Student: The target is a co-chaperone protein HscB homolog from Gammaproteobacteria.

Its sequence is: MQATDLTSSYFELFGLPVCFDIDTRALAERYRELQRVVHPDRFATAADAERRLSMQLATRVNEGFRTLKDPLARARYLLELKGVALDDADTRLDGGFLMQQMELRERMDAVKGSADAGQRLHELHGDIRQLERQLVDELATLFADGSPQALRQARDASRKLQFFHRLGEELAQLDDELAGS

The starting minibinder is: SDAAFTAGMSPKERKENRKEKELFAANAAIARRVIRKLADPDISPPMRRAIVNAYKLLVAQMKAALKQMKNPERAKKQQENIKHAEKVIKKNS

In silico complex, binder last:
Amino acid sequence: MQATDLTSSYFELFGLPVCFDIDTRALAERYRELQRVVHPDRFATAADAERRLSMQLATRVNEGFRTLKDPLARARYLLELKGVALDDADTRLDGGFLMQQMELRERMDAVKGSADAGQRLHELHGDIRQLERQLVDELATLFADGSPQALRQARDASRKLQFFHRLGEELAQLDDELAGS
Amino acid sequence: SDAAFTAGMSPKERKENRKEKELFAANAAIARRVIRKLADPDISPPMRRAIVNAYKLLVAQMKAALKQMKNPERAKKQQENIKHAEKVIKKNS
């Protein structure tokens, strides 16, 4: 009987290799099938105990899906699995990245006062998405390397990706403010 | 029948028995869905592994529930269900 080692990570829960570059369509397919298996039918709406059990199983499956579907969450999870401390309080980043962030911030600040705010927002969204894709590609390369140095660089890249996620939230908020006017 | 076991129970004991019965039914319902999915002749090897891994989670919960079971007939059935599930897991691993 094999009781324990097959539930040790979310990758294994979904029958995926333990690596950064996973098949996200396969992930989504397996998530849907696992949910059909663990989620109660209409009978769960009638029984509190069945609903509670299904929610415990579904929570594990949902947590795994949320962690693996998002490249940032996946990278952070994989770093933890490999024993690399994340240290979220450490926000130090290299000077080249800081200059890039300053330039993007200046462009964002200029949007509110411009006649072409819509076009500037569109270009910012596109540029940020491209920079995020480049970071995700870098993460894939670094995790494929897997050396201690590469894993430290992957931690640094994941911190940069966190900055872009925050910047994207600010940009979405600005979008909403301008659309509401 | 469950009626003989519930005779003379306090309101607290009846509530606990109802929760135990419902949890047992939930485990059985999920197990049946697992078995149906594993019986699919077109299931891919990675999907079979994912379904087996979900079944291992259910078995862990079935064992935890068994430790708390008060109804002796239900506990015996749960032991049989756990043994069957472990056999299915081994066959599909």

Tutor: Every structure and every effect on binding discussed here is a computed prediction, not a laboratory measurement.

Student: What would you expect the binder change V34->F to do to the strength of binding, if anything?

Tutor: Probably strengthen it greatly, and the variant becomes the current lead. In the binder's second helix, V34 only grazes target V37, whereas phenylalanine rests against it. Binder A54 also gains contact with target L34, while binder L23 leaves target L53. The larger side chain seems to reach a nonpolar surface that valine is too short to cover.

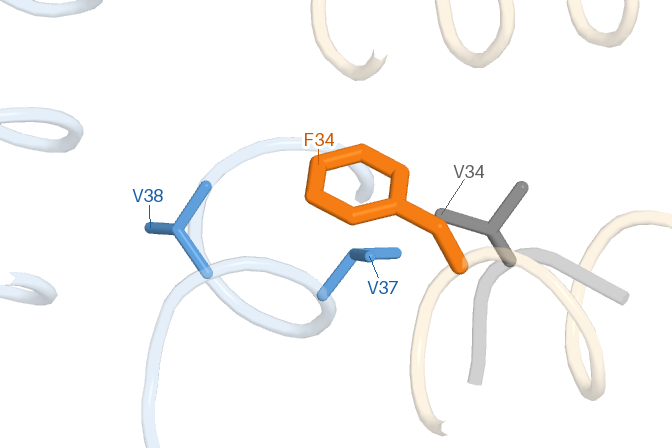
V34->F is shown with the old side chain in gray, the new one in orange, and target V37 and V38 in blue. Here and below, any dashes link polar atoms that lie close in one sampled model; only those that persist from model to model count as bonds in the text.

Student: Does the R33->I/A60->E/A64->E variant retain less affinity than the current lead?

Tutor: Yes, it is predicted to retain far less, so it is dropped. Binder R33 hydrogen-bonds to the backbone of target V37 and H39, which an isoleucine side chain cannot do. Neither alanine, both in the third helix, has a steady partner. The variant cannot be placed reliably, so the lost arginine is only a suspect.

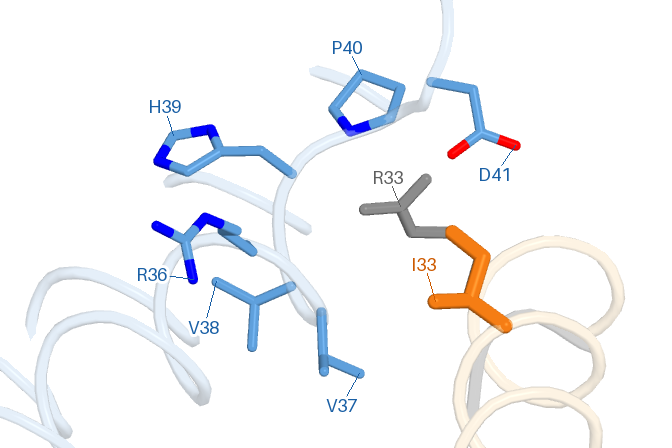
R33->I is overlaid on the earlier pose, beside target R36 through D41.

Student: Does I30->N/P46->E/A50->V reduce how well the binder holds onto the target?

Tutor: Yes, the modelled hold is sharply reduced, and the lead stays. Binder I30 lies against target E50, L53 and L57, and asparagine trades that for a hydrogen bond to target S54. Binder E46 only skims target R30, where proline sits snugly. Binder V50 adds contact with target R30 and L34, apparently too little to compensate.

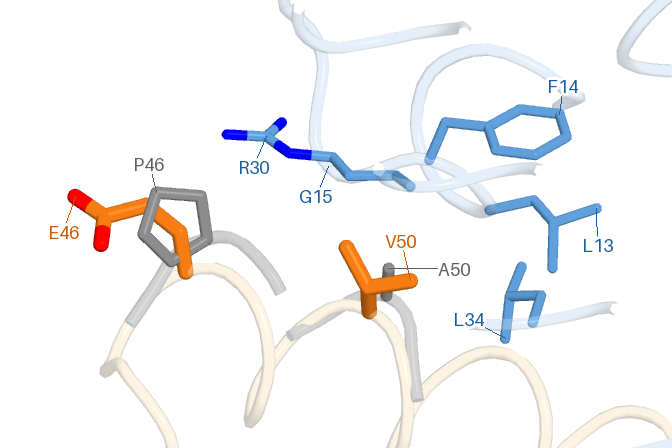
A50->V and P46->E appear with target L13, F14, G15, R30 and L34.

Student: What would you expect M47->R/I51->L/Q61->Y to do to binding?

Tutor: Probably strengthen it, and all three changes are kept. In the third helix, binder Q61 contacts target L53, but tyrosine spreads across target M1, L6, Q56, L57 and R60. Binder L51 settles on target V37, whereas isoleucine just brushes target L34. Binder R47 gives up methionine's contacts with target E29, R30 and E33 and sits near the like-charged target R42.

The pose shifts too: binder R33 now bonds to the backbone of target R42, binder I30 meets target F43, and binder E22 pairs with target R52. The broad tyrosine ring plausibly helps, but this trial cannot apportion credit.

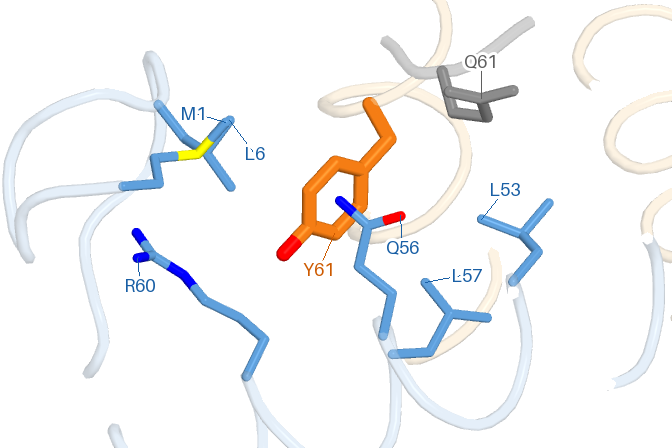
Q61->Y is shown among target M1, L6, L53, Q56, L57 and R60.

Student: Does A54->M/Y61->D leave less affinity than the current lead has?

Tutor: Yes, far less by prediction, and it is set aside. Binder A54 lightly touches target L34, V37 and V38, so methionine may crowd that spot, while a short, charged aspartate is a poor substitute for the tyrosine ring. With no dependable pose, both explanations are inferences.

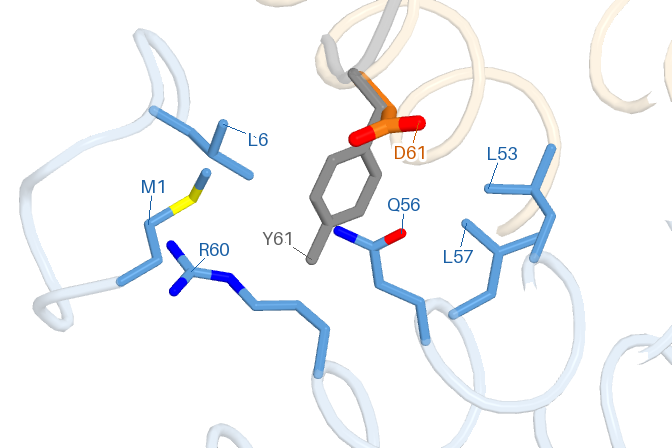
Y61->D is overlaid on the earlier pose, near target M1, L6, Q56, L57 and R60.

Student: Does I30->V loosen the binder's hold?

Tutor: No, the predicted hold is about the same, and the lead keeps isoleucine. Valine meets the same target residues, F43, E50 and L53, so a slightly smaller nonpolar group seems sufficient. A salt bridge between binder R33 and target E50 disappears without evident cost.

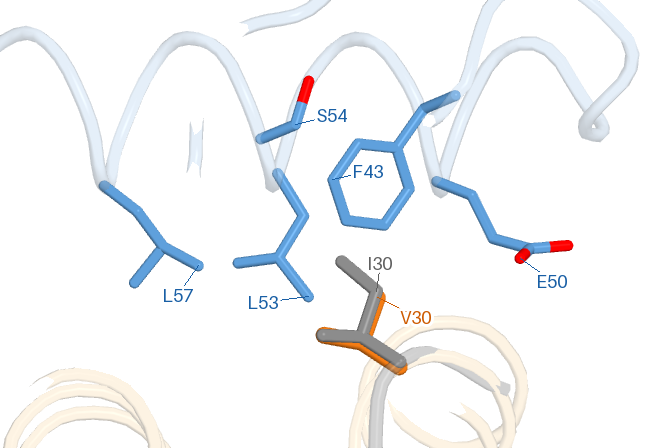
I30->V is shown with target F43, E50, L53, S54 and L57.

Student: What should A26->D/N53->S/Y61->E do to binding strength, if anything?

Tutor: Probably weaken it a great deal, so none of it is adopted. Binder A26, in the second helix, nestles against target A49, E50 and L53, and aspartate keeps only A49, perhaps repelled by the acidic E50. Glutamate at binder position 61 finds no lasting partner on the patch that tyrosine covers. Binder S53 does gain a hydrogen bond to the backbone of target L13 and closer contact with target L34, but that seems too little to offset the lost surface.

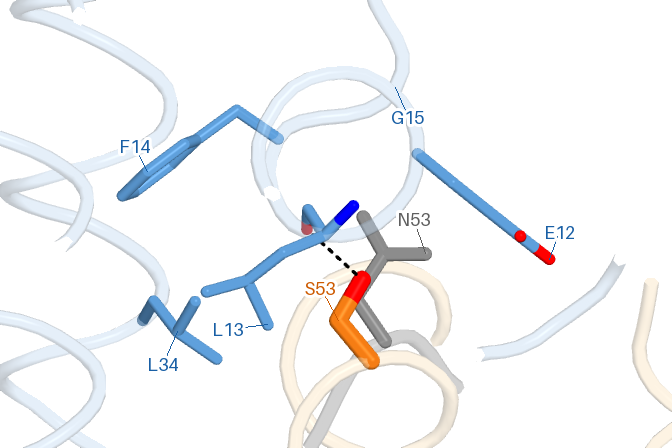
N53->S is shown with target E12, L13, F14, G15 and L34.

Student: Does the N27->Q variant retain less affinity than the current lead?

Tutor: No, its computed affinity is about the same, and asparagine stays. Either amide side chain leans on target L53 from the second helix. Binder L58 loses its contact with that leucine, and binder R33 again loses its salt bridge, suggesting that neither contact is essential.

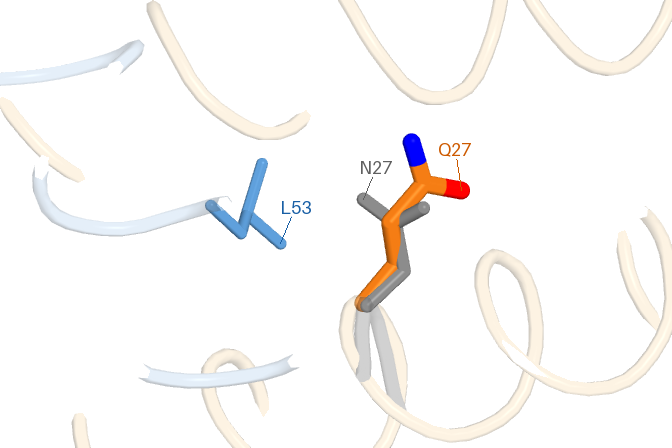
N27->Q is shown beside target L53.

Student: Does F34->R reduce how well the binder holds on?

Tutor: Yes, the predicted hold is greatly reduced, so phenylalanine remains. The ring rests on target V37, while the arginine variant finds no convincing place on the target. Valine offers nothing to pair with a charge, and removing water from arginine is costly. Together with the earlier gain over binder V34, this suggests that the position needs both bulk and nonpolar character.

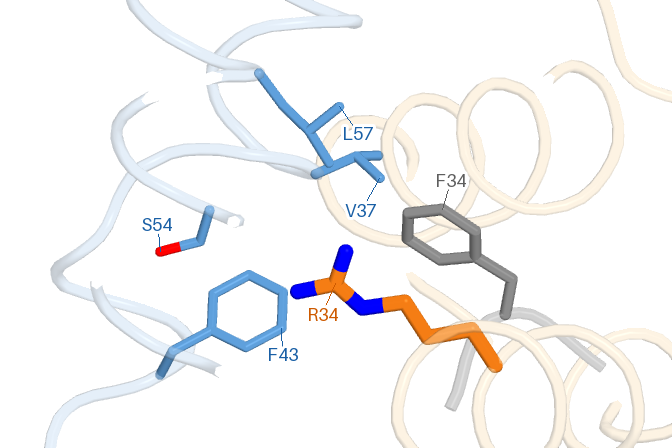
F34->R is overlaid on the earlier pose, near target V37, F43, S54 and L57.

Student: What would you expect A29->S to do to the strength of binding?

Tutor: Probably nothing, and the lead is unchanged. Binder A29, in the second helix, touches target E50, and the serine hydroxyl turns that into a hydrogen bond. Binder Y61 meanwhile loses contact with target L6. A new hydrogen bond need not pay, since both partners may be just as well satisfied by water.

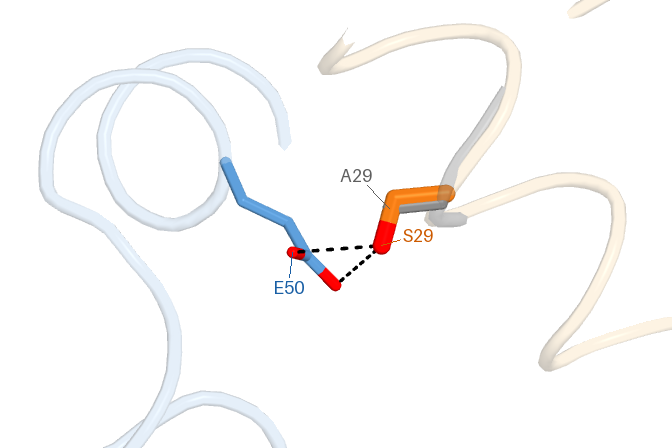
A29->S is shown next to target E50.

Student: Does F34->D/L57->A/Y61->A leave the binder with less affinity?

Tutor: Yes, far less is predicted, and the variant is discarded. In the lead, binder F34 covers target V37, binder L57 lies on target L13, L57 and R60, and binder Y61 covers the adjoining patch. Two methyl groups and a carboxylate probably cannot replace that much nonpolar surface. No reliable pose emerges, and the share of each change is unknown.

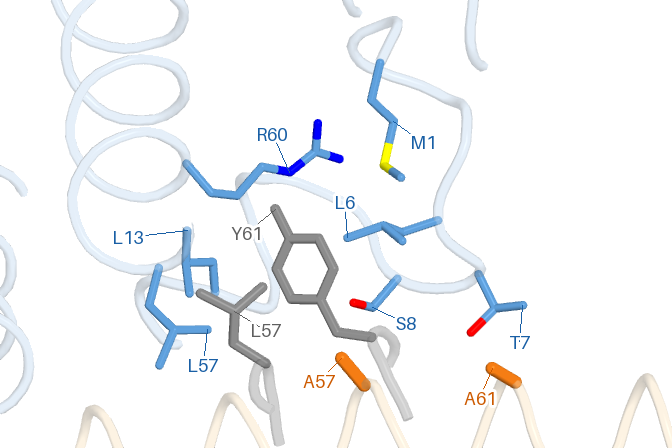
Y61->A and L57->A are overlaid on the earlier pose, with target M1, L6, L13, L57 and R60.

Student: Does R33->A/L51->V loosen the hold on the target?

Tutor: Yes, the modelled hold is much looser, so neither change is kept. Binder R33 bonds to the backbone of target R42, lies against target F43 and pairs with target E50, roles that alanine is ill equipped to fill. Valine may also fall short of target V37, which binder L51 reaches. The placement is uncertain, as in the earlier trial that removes R33. That points toward the arginine, though neither trial changes it alone.

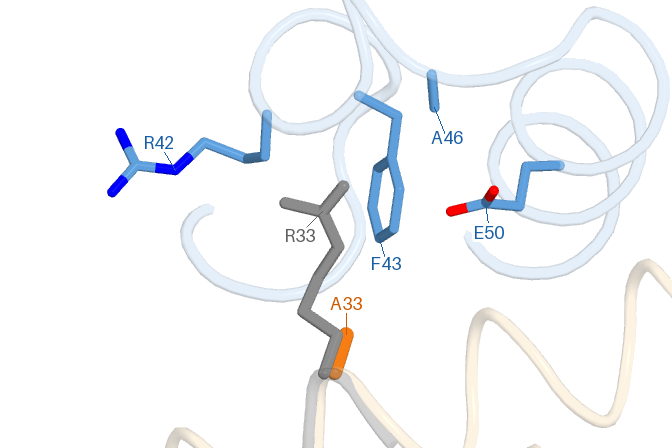
R33->A is overlaid on the earlier pose, beside target R42, F43, A46 and E50.

Student: What would you expect from R47->P/L58->M?

Tutor: Probably much weaker binding, so the current lead stands. Proline takes away the positive charge near target R42 but only brushes target R30 and E33. Methionine at binder position 58 meets target L53, just as leucine does. The pose shifts, parting binder E22 from target R52 and binder I30 from target F43. A second proline directly after binder P46 may distort the start of the third helix, though the contacts do not settle the cause.

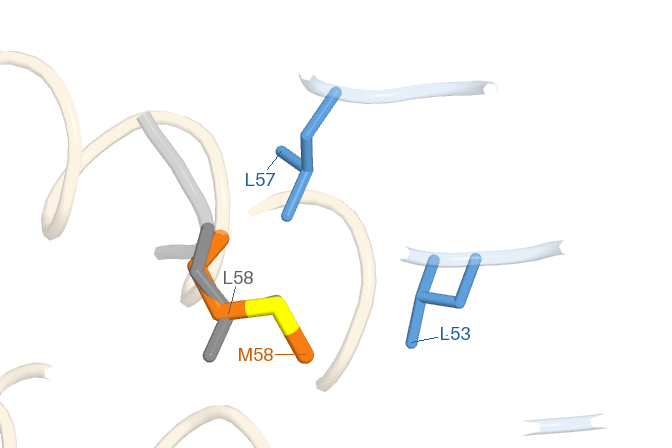
L58->M is shown with target L53 and L57.

Student: Does the A50->N/L57->Y/Y61->E variant retain less affinity than the current lead?

Tutor: Yes, it is expected to retain far less, and it is dropped. The binder is modelled on a different part of the target. Its N50 hydrogen-bonds to target R166 and E170, its Y57 lies against target L93, R159 and F163, and its E61 pairs with target R92. The original contacts of all three positions are gone. The new ones sound favorable, but more likely signal that the third helix no longer suits its former site.

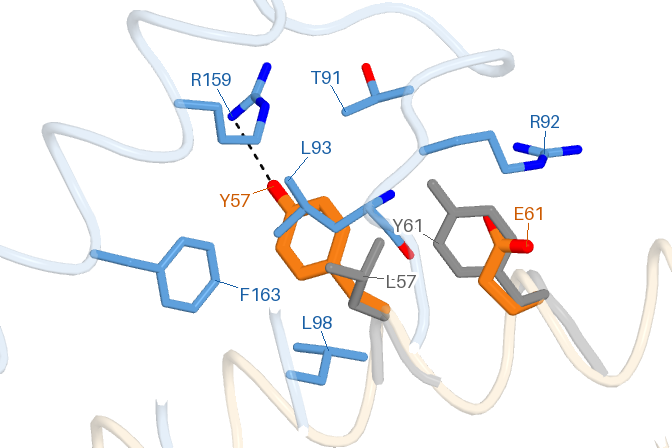
L57->Y and Y61->E are shown with the old binder laid onto the new pose, near target R92, L93, R159 and F163.

Student: Does A50->T/L57->K reduce the binder's hold?

Tutor: Yes, the predicted hold falls steeply, and the lead stays. Binder A50 sits against target E33, and binder L57 against target L13, L57 and R60. Lysine would put a positive charge between two leucines and beside an arginine, while threonine is bulkier than alanine and less suited to a helix. Either could hurt, and there is no trustworthy pose to distinguish them.

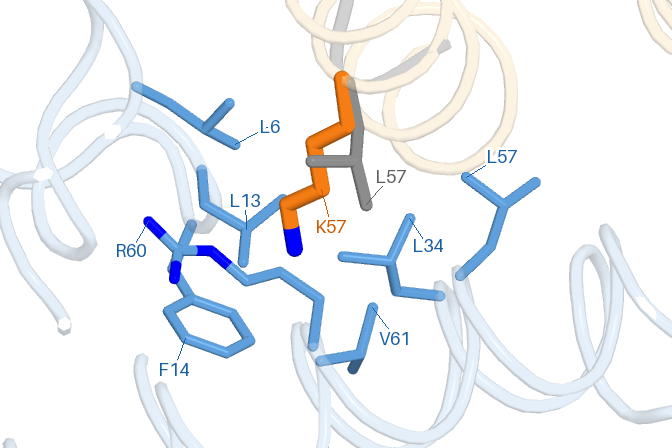
L57->K is overlaid on the earlier pose, among target L6, L13, F14, L34, L57, R60 and V61.

Student: What would you expect N53->L/A60->E to do to binding?

Tutor: Probably strengthen it, and this variant becomes the current lead. Binder N53 only skims target E12 through G15 and L34, whereas leucine settles on the ring of target F14. Binder A60 touches target L6, while glutamate hydrogen-bonds to target T7 and S8, including the backbone of T7. Binder R47 also gains a salt bridge with target E33.

Both changes look well matched to their surroundings, so neither gets sole credit. A60->E also appears in an earlier, much poorer variant, which shows why a change cannot be judged from one combination.

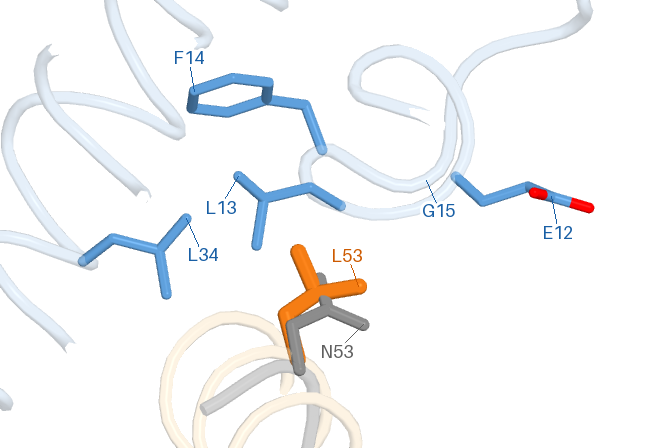
N53->L is shown with target E12, L13, F14, G15 and L34.

Student: Does A29->S/E60->A/Y61->L retain less affinity than that lead?

Tutor: Yes, its computed affinity is lower, so it is not kept. Binder A60 returns to target L6 and gives up the hydrogen bonds to target T7 and S8. Binder L61 keeps target M1, L6 and L57 but loses Q56. Binder S29 again bonds to target E50, and since that change is neutral alone, the other two are likelier causes. The drop is milder than in variants with an acid or alanine at position 61, perhaps because leucine preserves much of the nonpolar contact.

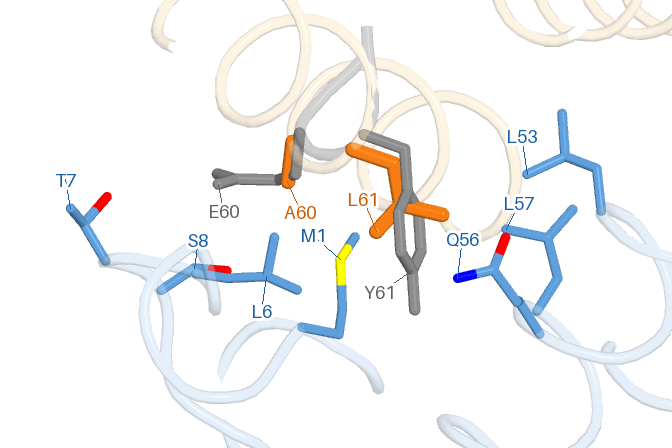
Y61->L and E60->A appear with target M1, L6, T7, S8, Q56 and L57.

Student: Does A29->I reduce how well the binder holds on?

Tutor: No, the predicted hold is essentially unaffected, and alanine stays. Isoleucine rests on target E50 as alanine does, while binder I30 loses its contact with that glutamate. With alanine, serine and isoleucine faring alike, this position seems tolerant.

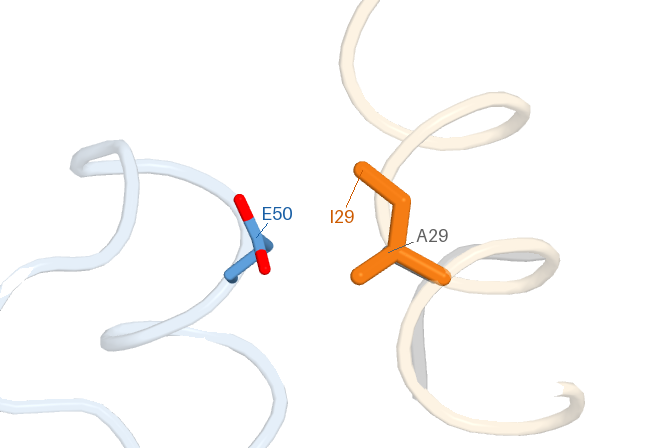
A29->I is shown next to target E50.

Student: Which design comes out best overall?

Tutor: The one carrying V34->F/M47->R/I51->L/N53->L/A60->E/Q61->Y. It is predicted to bind far better than the starting design, and its interface is modelled with confidence.

Its sequence is: SDAAFTAGMSPKERKENRKEKELFAANAAIARRFIRKLADPDISPPRRRALVLAYKLLVEYMKAALKQMKNPERAKKQQENIKHAEKVIKKNS

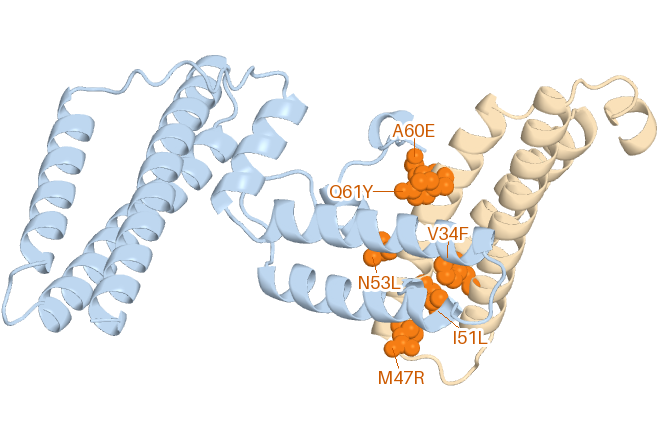
The final complex is shown with the target in pale blue, the binder in pale orange, and side chains that differ from the start as orange spheres.

Student: So what does this target want from a binder?

Tutor: The predictions favor a broad nonpolar face across two helices, supported by hydrogen bonds. The clearest case is binder position 34, where phenylalanine on target V37 does far better than valine or arginine. Binder position 30 takes isoleucine or valine against target F43 and L53.

The other preferences rest on combined changes and are less certain. They favor leucine at binder positions 51, 53 and 57, facing target V37, F14 and L13 respectively, and tyrosine at 61 over target M1, L6, Q56 and L57. For polar contacts, they favor binder R33 reaching the backbone of target R42, and binder E60 reaching target T7 and S8. Binder positions 27 and 29 accept the alternatives tried.

The predictions argue against charges at binder positions 34, 57 and 61, against shrinking those side chains, against removing R33, and possibly against proline at 47. They also suggest that an extra hydrogen bond seldom repays the loss of nonpolar contact.